Minibinder variants against a hemerythrin-like domain-containing protein

The target is a hemerythrin-like domain-containing protein: MCNYCGCREFPLISRLSQEHGDIQECAGALRRAIREGRHGDAAPLLDELLTRLLPHTVTEESGLFAELRAEGSLAAEVERLCAEHAGIHGVLGTIDRATPDWPAVLEALDRLYRHIDHEEHGLFPAAVIMLPLDAWDRITPGQPPAGLPPEDRSAAGRPG

The starting minibinder, and first parent, is: LHHLSPEERLQVRKSYIEGKLLKYLESTGQEEKMEETIFIIRSSNHEELKKFVLKAIKAILNN

Modelled complex:
């Protein structure tokens, strides 16, 4: 998925891109099941897709999008992406499981692919250039504080 | 990011942005813009890059 030089320096972006890959793989399997008439396979794939998608968008909105909104340059674009989240979640999350509207699911999957493309080629590069270091510190949870140097790096050279 | 010098941080950002923007231009049939885009990215300081990228990204996000 992410093979660009420097992507390891943005661990939140790398995590979100990996989640995009997992989401797209599940969405692809779901699309294929629907088109082949395998509706018994499609229902659990929709459940799996939602299980991956819903926490993913919470992570995006509570961290990355919040920092971009505070920065301000792309506030309108952030609001539109949030509206896309709500629209896609609204369709997929309310599908009647007794009589699923599979054409509506297929349409929502197309919207999901376009939405992910906008994030990968639009919003993520914008975040990389616009957000300062302290914003990245706030939204990259699990990053240890700079109090304990990694063993190999300390052994390989003097500090600096 | 913290272990990098300011110049190294700029180069990391340039590499990421170049890869993403070039992929976008290719996928939308805008290959004729790739050489100019590479030149602008590689010759920009941080503030120039912010302005260029912001304009390009708004175009992408707005179609």
């Amino acid at each position: 998925m992410c093979n660009y030089c420097g992507c390891r320096e943005f661990p939140l972006i790398s995590r979100l891109s990996q989640e995009h890959g997992d989401i797209q793989e599940c969405a692809g399997a779901l699309r294929r099941a629907i088109r082949e008439g395998r509706h018994g396979d499609a229902a659990p794939l929709l459940d799996e897709l939602l299980t991956r998608l819903l926490p993913h968008t919470v992570t995006e909105e509570s961290g990355l999008f919040a920092e971009l909104r505070a920065e301000g340059s792309l506030a309108a674009e952030v609001e539109r992406l949030c509206a896309e989240h709500a629209g896609i979640h609204g369709v997929l999350g309310t599908i009647d499981r007794a009589t699923p509207d599979w054409p509506a699911v297929l349409e929502a999957l197309d919207r999901l692919y376009r939405h992910i493309d906008h994030e990968e080629h639009g919003l993520f590069p914008a975040a990389v250039i616009m957000l300062p270091l302290d914003a990245w510190d706030r939204i990259t949870p699990g990053q240890p504080p700079a109090g304990l140097p990694p063993e190999d790096r300390s052994a390989a050279g003097r500090p600096g | 990011l913290h272990h990098l010098s300011p110049e190294e941080r700029l180069q990391v950002r340039k590499s990421y942005i170049e890869g993403k923007l070039l992929k976008y231009l290719e996928s939308t049939g805008q290959e004729e813009k790739m050489e100019e885009t590479i030149f602008i990215i590689r010759s920009s300081n941080h503030e120039e890059l912010k302005k260029f990228v912001l304009k390009a990204i708004k175009a992408i996000l707005n179609n």

All structures and binding effects here are computed predictions, not experimental measurements.

K20Y replaces a lysine in the binder's first helix that forms a salt bridge with target E120, hydrogen-bonds through its backbone to H121 and rests on P125. The variant is predicted to be a weaker binder than the parent. The tyrosine lies against target H121 and P125 and bonds to the H121 backbone, but the salt bridge and several contacts elsewhere disappear. A rigid ring may suit this polar spot less than a flexible, charged chain.

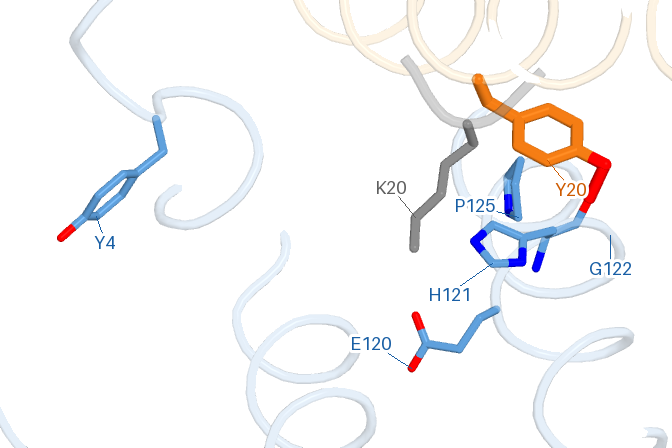
K20Y near target E120, H121 and P125, with the old side chain gray, the new one orange and target residues blue. The close-ups each come from a single predicted structure, whose polar contacts are dashed; the text counts only contacts that most of the models share.

K58L, in the binder's third helix, changes a lysine that hydrogen-bonds to the backbone of target S73 and touches L74 and E77. Predicted binding afterward is about the same. Leucine still meets L74 and E77, suggesting that the hydrogen bond is dispensable. The parent is retained.

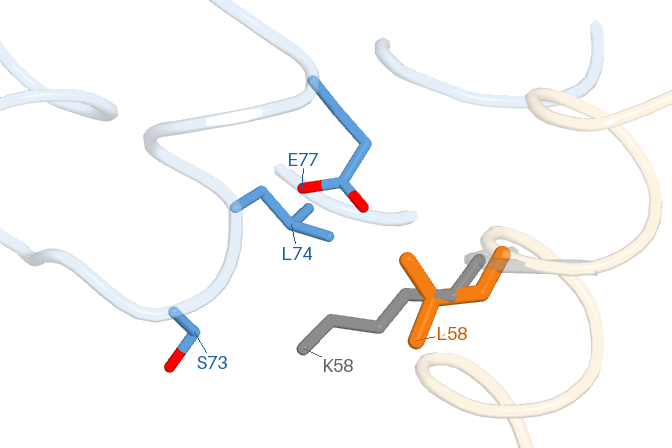
K58L beside target S73, L74 and E77.

I60S alters an isoleucine near the end of the binder's third helix that leans on target H121. In the model, this variant seems to bind less strongly than the parent. Serine makes no lasting target contact and is probably too small and polar to cover the histidine.

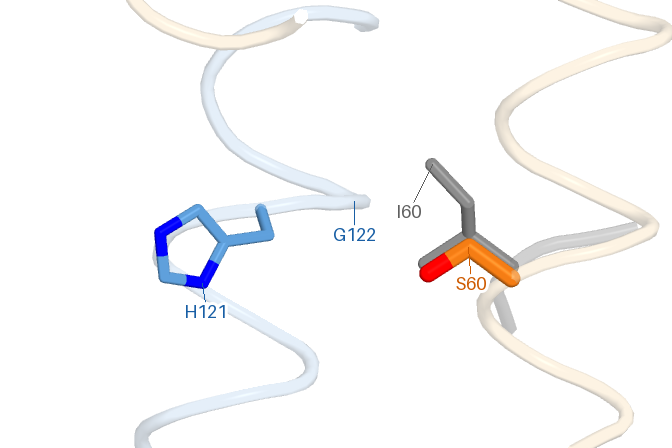
I60S with target H121 and G122.

Y16R exchanges a first-helix tyrosine nestled among target C7, I13, F124, P125 and V128. With this mutation, binding is expected to fall sharply. Arginine keeps only I13 and V128, and the binder's N-terminal loop also loses contacts. The likely cause is that a charged chain cannot fill this largely hydrophobic site as the ring does.

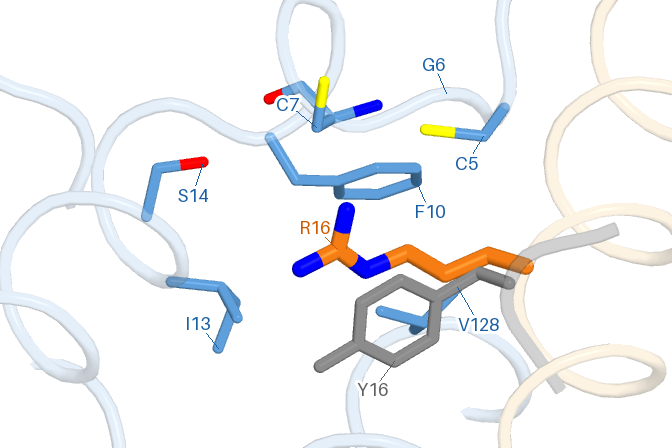
Y16R among target C7, F10, I13 and V128.

I60Q puts glutamine in place of the binder isoleucine that meets target H121. The variant likely ranks below the parent in predicted binding. Glutamine only grazes target H118, H121 and G122. Since short and long polar replacements both fall behind, hydrophobic character appears to matter here.

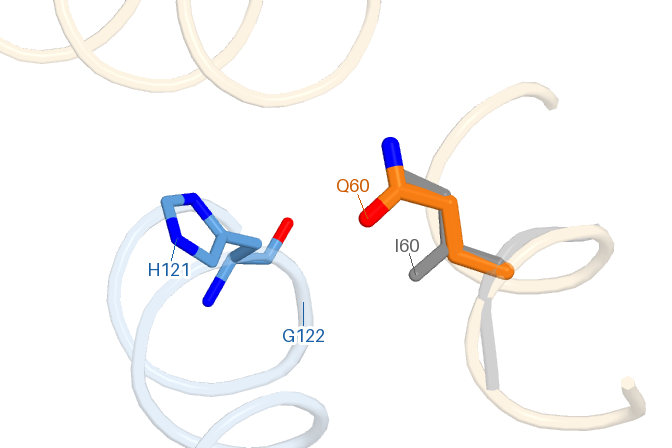
I60Q with target H121 and G122.

K20E reverses the charge of the binder lysine that pairs with target E120. The variant is modelled as neither stronger nor weaker than the parent, which stays. Glutamate loses the salt bridge but hydrogen-bonds to target H121 and remains against P125. A positive charge therefore seems unnecessary, perhaps because another flexible, charged side chain can find its own polar partner.

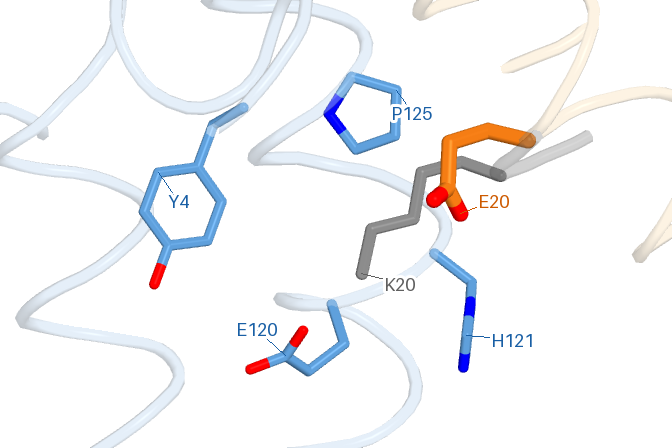
K20E near target E120, H121 and P125.

I57K changes a third-helix isoleucine seated on target G122, P125 and A126. Computed binding after the mutation is far weaker. Lysine gains a salt bridge to target E77 and touches L74, G122 and A126, but leaves P125, while binder L54 loses target S73 and L74. The ion pair probably cannot repay the cost of putting a charge into close nonpolar packing.

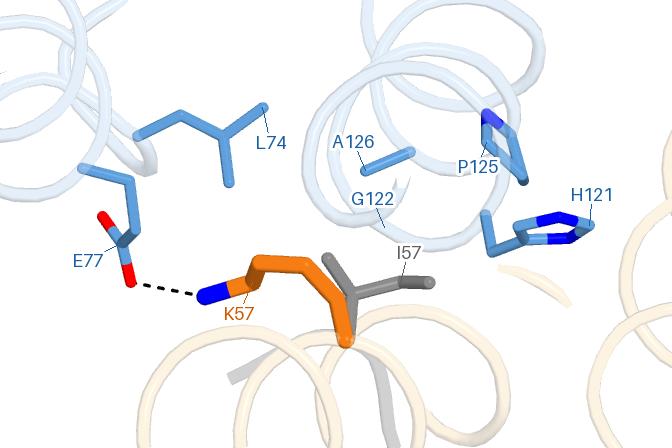
I57K among target L74, E77, G122, P125 and A126.

K50F replaces a third-helix lysine lying along target I129 and M130. The prediction suggests that this variant binds less strongly than the parent. Phenylalanine touches M130 alone. The lysine's flexible carbon chain may follow this surface better than a ring can, even though the surface is hydrophobic.

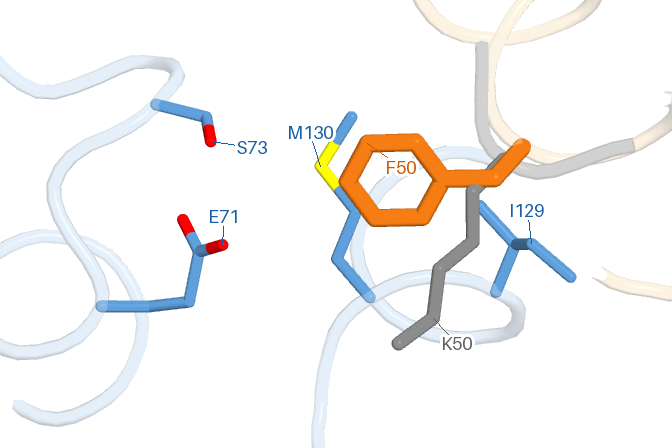
K50F near target E71, S73, I129 and M130.

K20I substitutes isoleucine for the binder lysine that contacts target E120, H121 and P125. If it is applied, binding is predicted to go down. Only the P125 contact survives. Taken with tyrosine and glutamate, this suggests that the position prefers a flexible, charged residue able to make polar contacts.

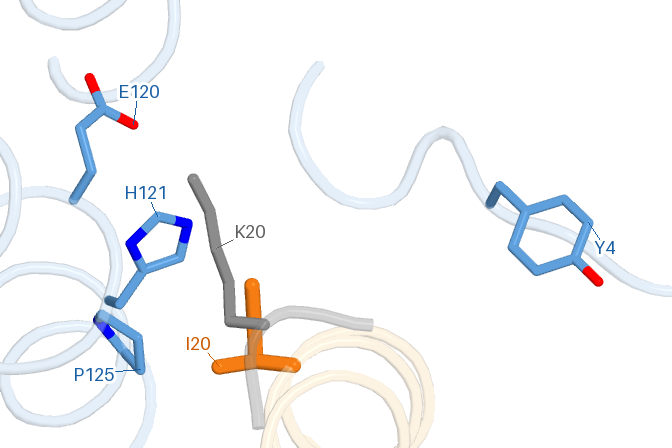
K20I near target E120, H121 and P125.

K23E reverses the charge of a first-helix lysine resting against target H121. The variant likely ranks above the parent in computed binding. Glutamate keeps that contact and adds a hydrogen bond to the histidine, a plausible source of the gain since no other contacts change. K23E is carried forward as the new parent.

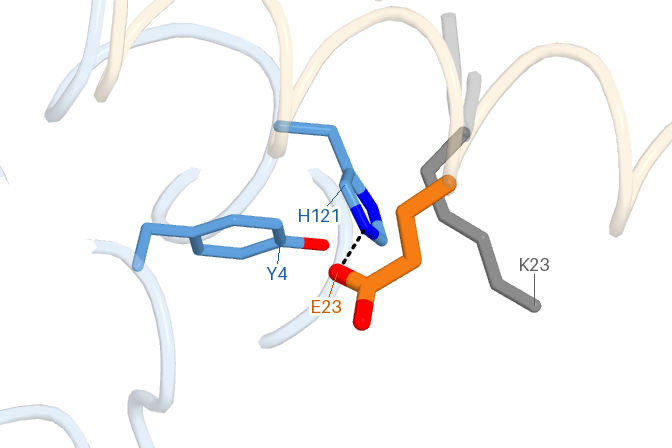
K23E with target Y4 and H121.

V12R changes a first-helix valine that touches target G6, E9 and F10. Built on the K23E parent, the variant is predicted to be neither stronger nor weaker. Arginine merely brushes G6 and E9, and binder R13 loses its hydrogen bond to target V128. The contacts do not explain why this is tolerated. Valine stays.

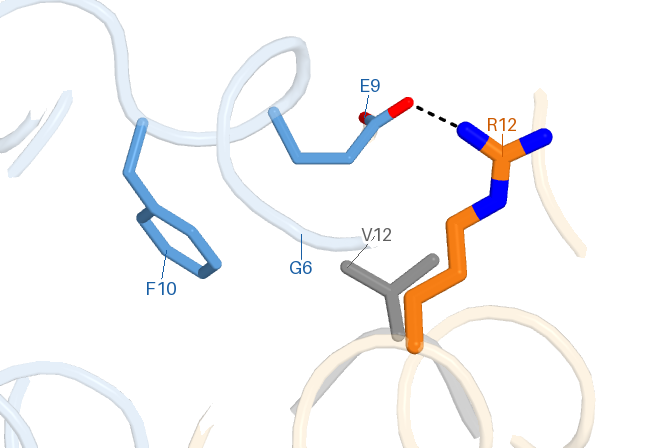
V12R beside target G6, E9 and F10.

G19K adds a side chain to a first-helix glycine whose backbone hydrogen-bonds to target Y4. Modelled binding is essentially unchanged. The lysine finds no stable partner, while binder K20 gains packing against target E120 and H121, possibly offsetting the lost bond. The mutation is not kept.

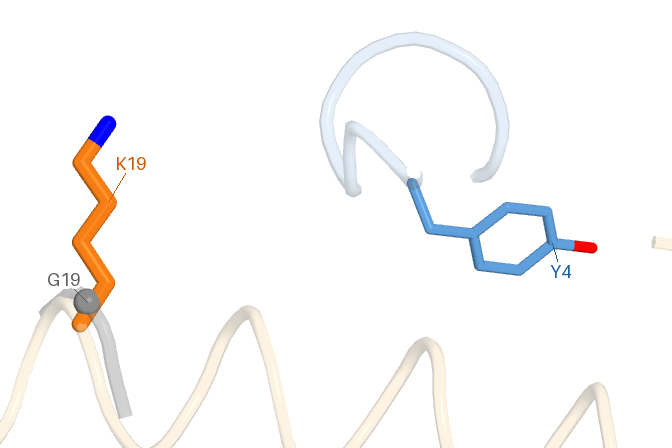
G19K with target Y4.

S43T alters a serine in the binder's second helix that has no persistent target contact. By prediction, the variant seems to bind about as strongly as the parent. Threonine also stays clear of the target, which probably explains the result, and serine is retained.

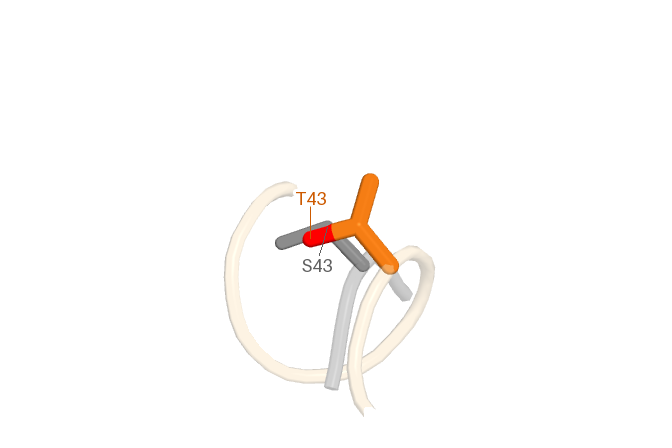
S43T, with no target residue near enough to draw.

R9Y replaces a first-helix arginine that lies against target L133. With the mutation applied, binding is expected to stay flat. Tyrosine reaches target F10 as well as L133, but binder L1 loses a backbone hydrogen bond to target E9, and binder H2 leaves target L133. Gains and losses may cancel, and the parent stands.

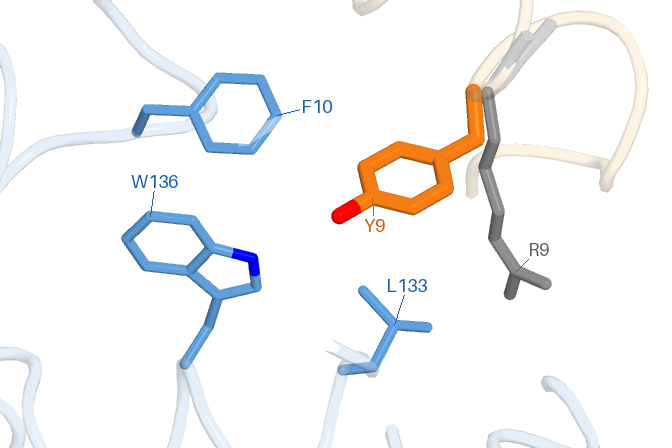
R9Y near target F10, L133 and W136.

R13Q changes a first-helix arginine that touches target V128 and hydrogen-bonds to its backbone. This variant likely ranks above the parent in predicted binding. Glutamine preserves both interactions and adds target I129. Elsewhere, binder K20 gains packing with target H121, and binder I57 with target L74 and E77. A shorter, neutral side chain may let both helices settle more closely. The parent becomes R13Q+K23E.

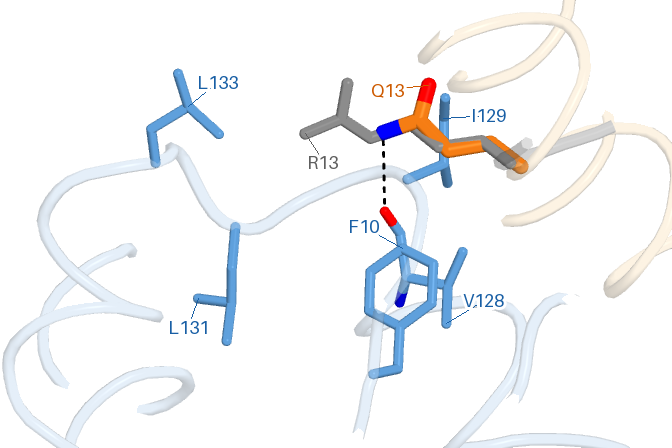
R13Q near target V128, I129, L131 and L133.

L1M exchanges the binder's N-terminal leucine, which sits against target F10, L133 and W136 and bonds through its backbone to E9. The variant is computed to be neither stronger nor weaker than the parent. Methionine keeps all these contacts and adds packing with E9, so either hydrophobic chain appears adequate. Leucine stays.

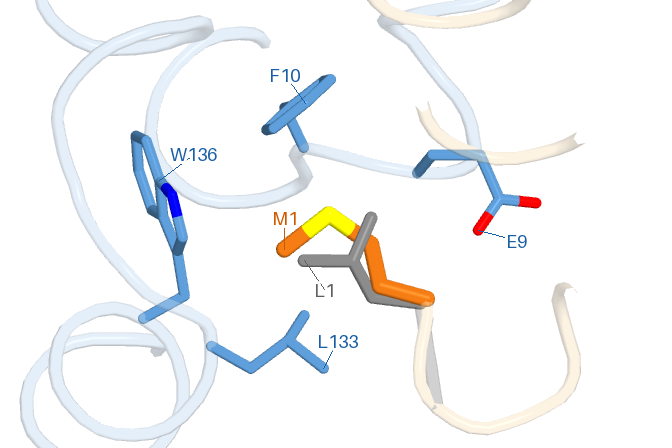
L1M among target E9, F10, L133 and W136.

The best design is R13Q+K23E, which has a confidently modelled interface and is predicted to bind far better than the start: LHHLSPEERLQVQKSYIEGKLLEYLESTGQEEKMEETIFIIRSSNHEELKKFVLKAIKAILNN

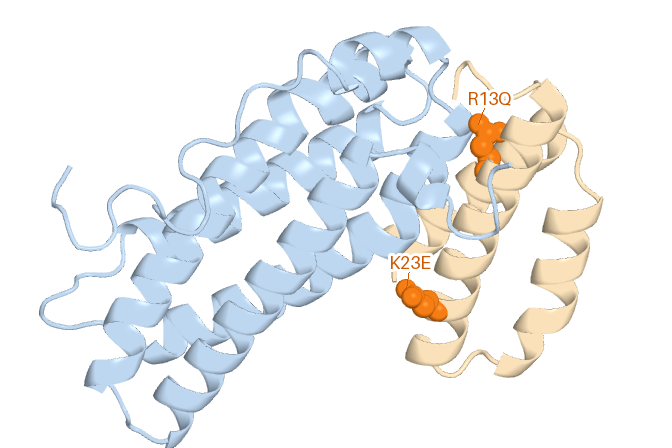
The final complex, with the target pale blue, the binder pale orange and the R13Q and K23E side chains as orange spheres.

The predictions favor a binder whose first and third helices cover the target's helical stretch from H118 to M130 with well-fitted nonpolar side chains. Among the binder positions tested, Y16 and I57 matter most: an aromatic ring against target I13, F124, P125 and V128, and an aliphatic chain over target G122 and A126. Binder position 60 also prefers a hydrophobic residue, next to target H121. Around this core, the favored binder residues are glutamine at 13 for the target's V128 backbone, glutamate at 23 for target H121, and a flexible, charged residue at 20. Binder positions 1, 9, 12, 19, 43 and 58 tolerate the replacements tried, without predicted gain. The changes to avoid in the binder are a positive charge at 16 or 57, polar residues at 60, tyrosine or isoleucine at 20, and phenylalanine at 50.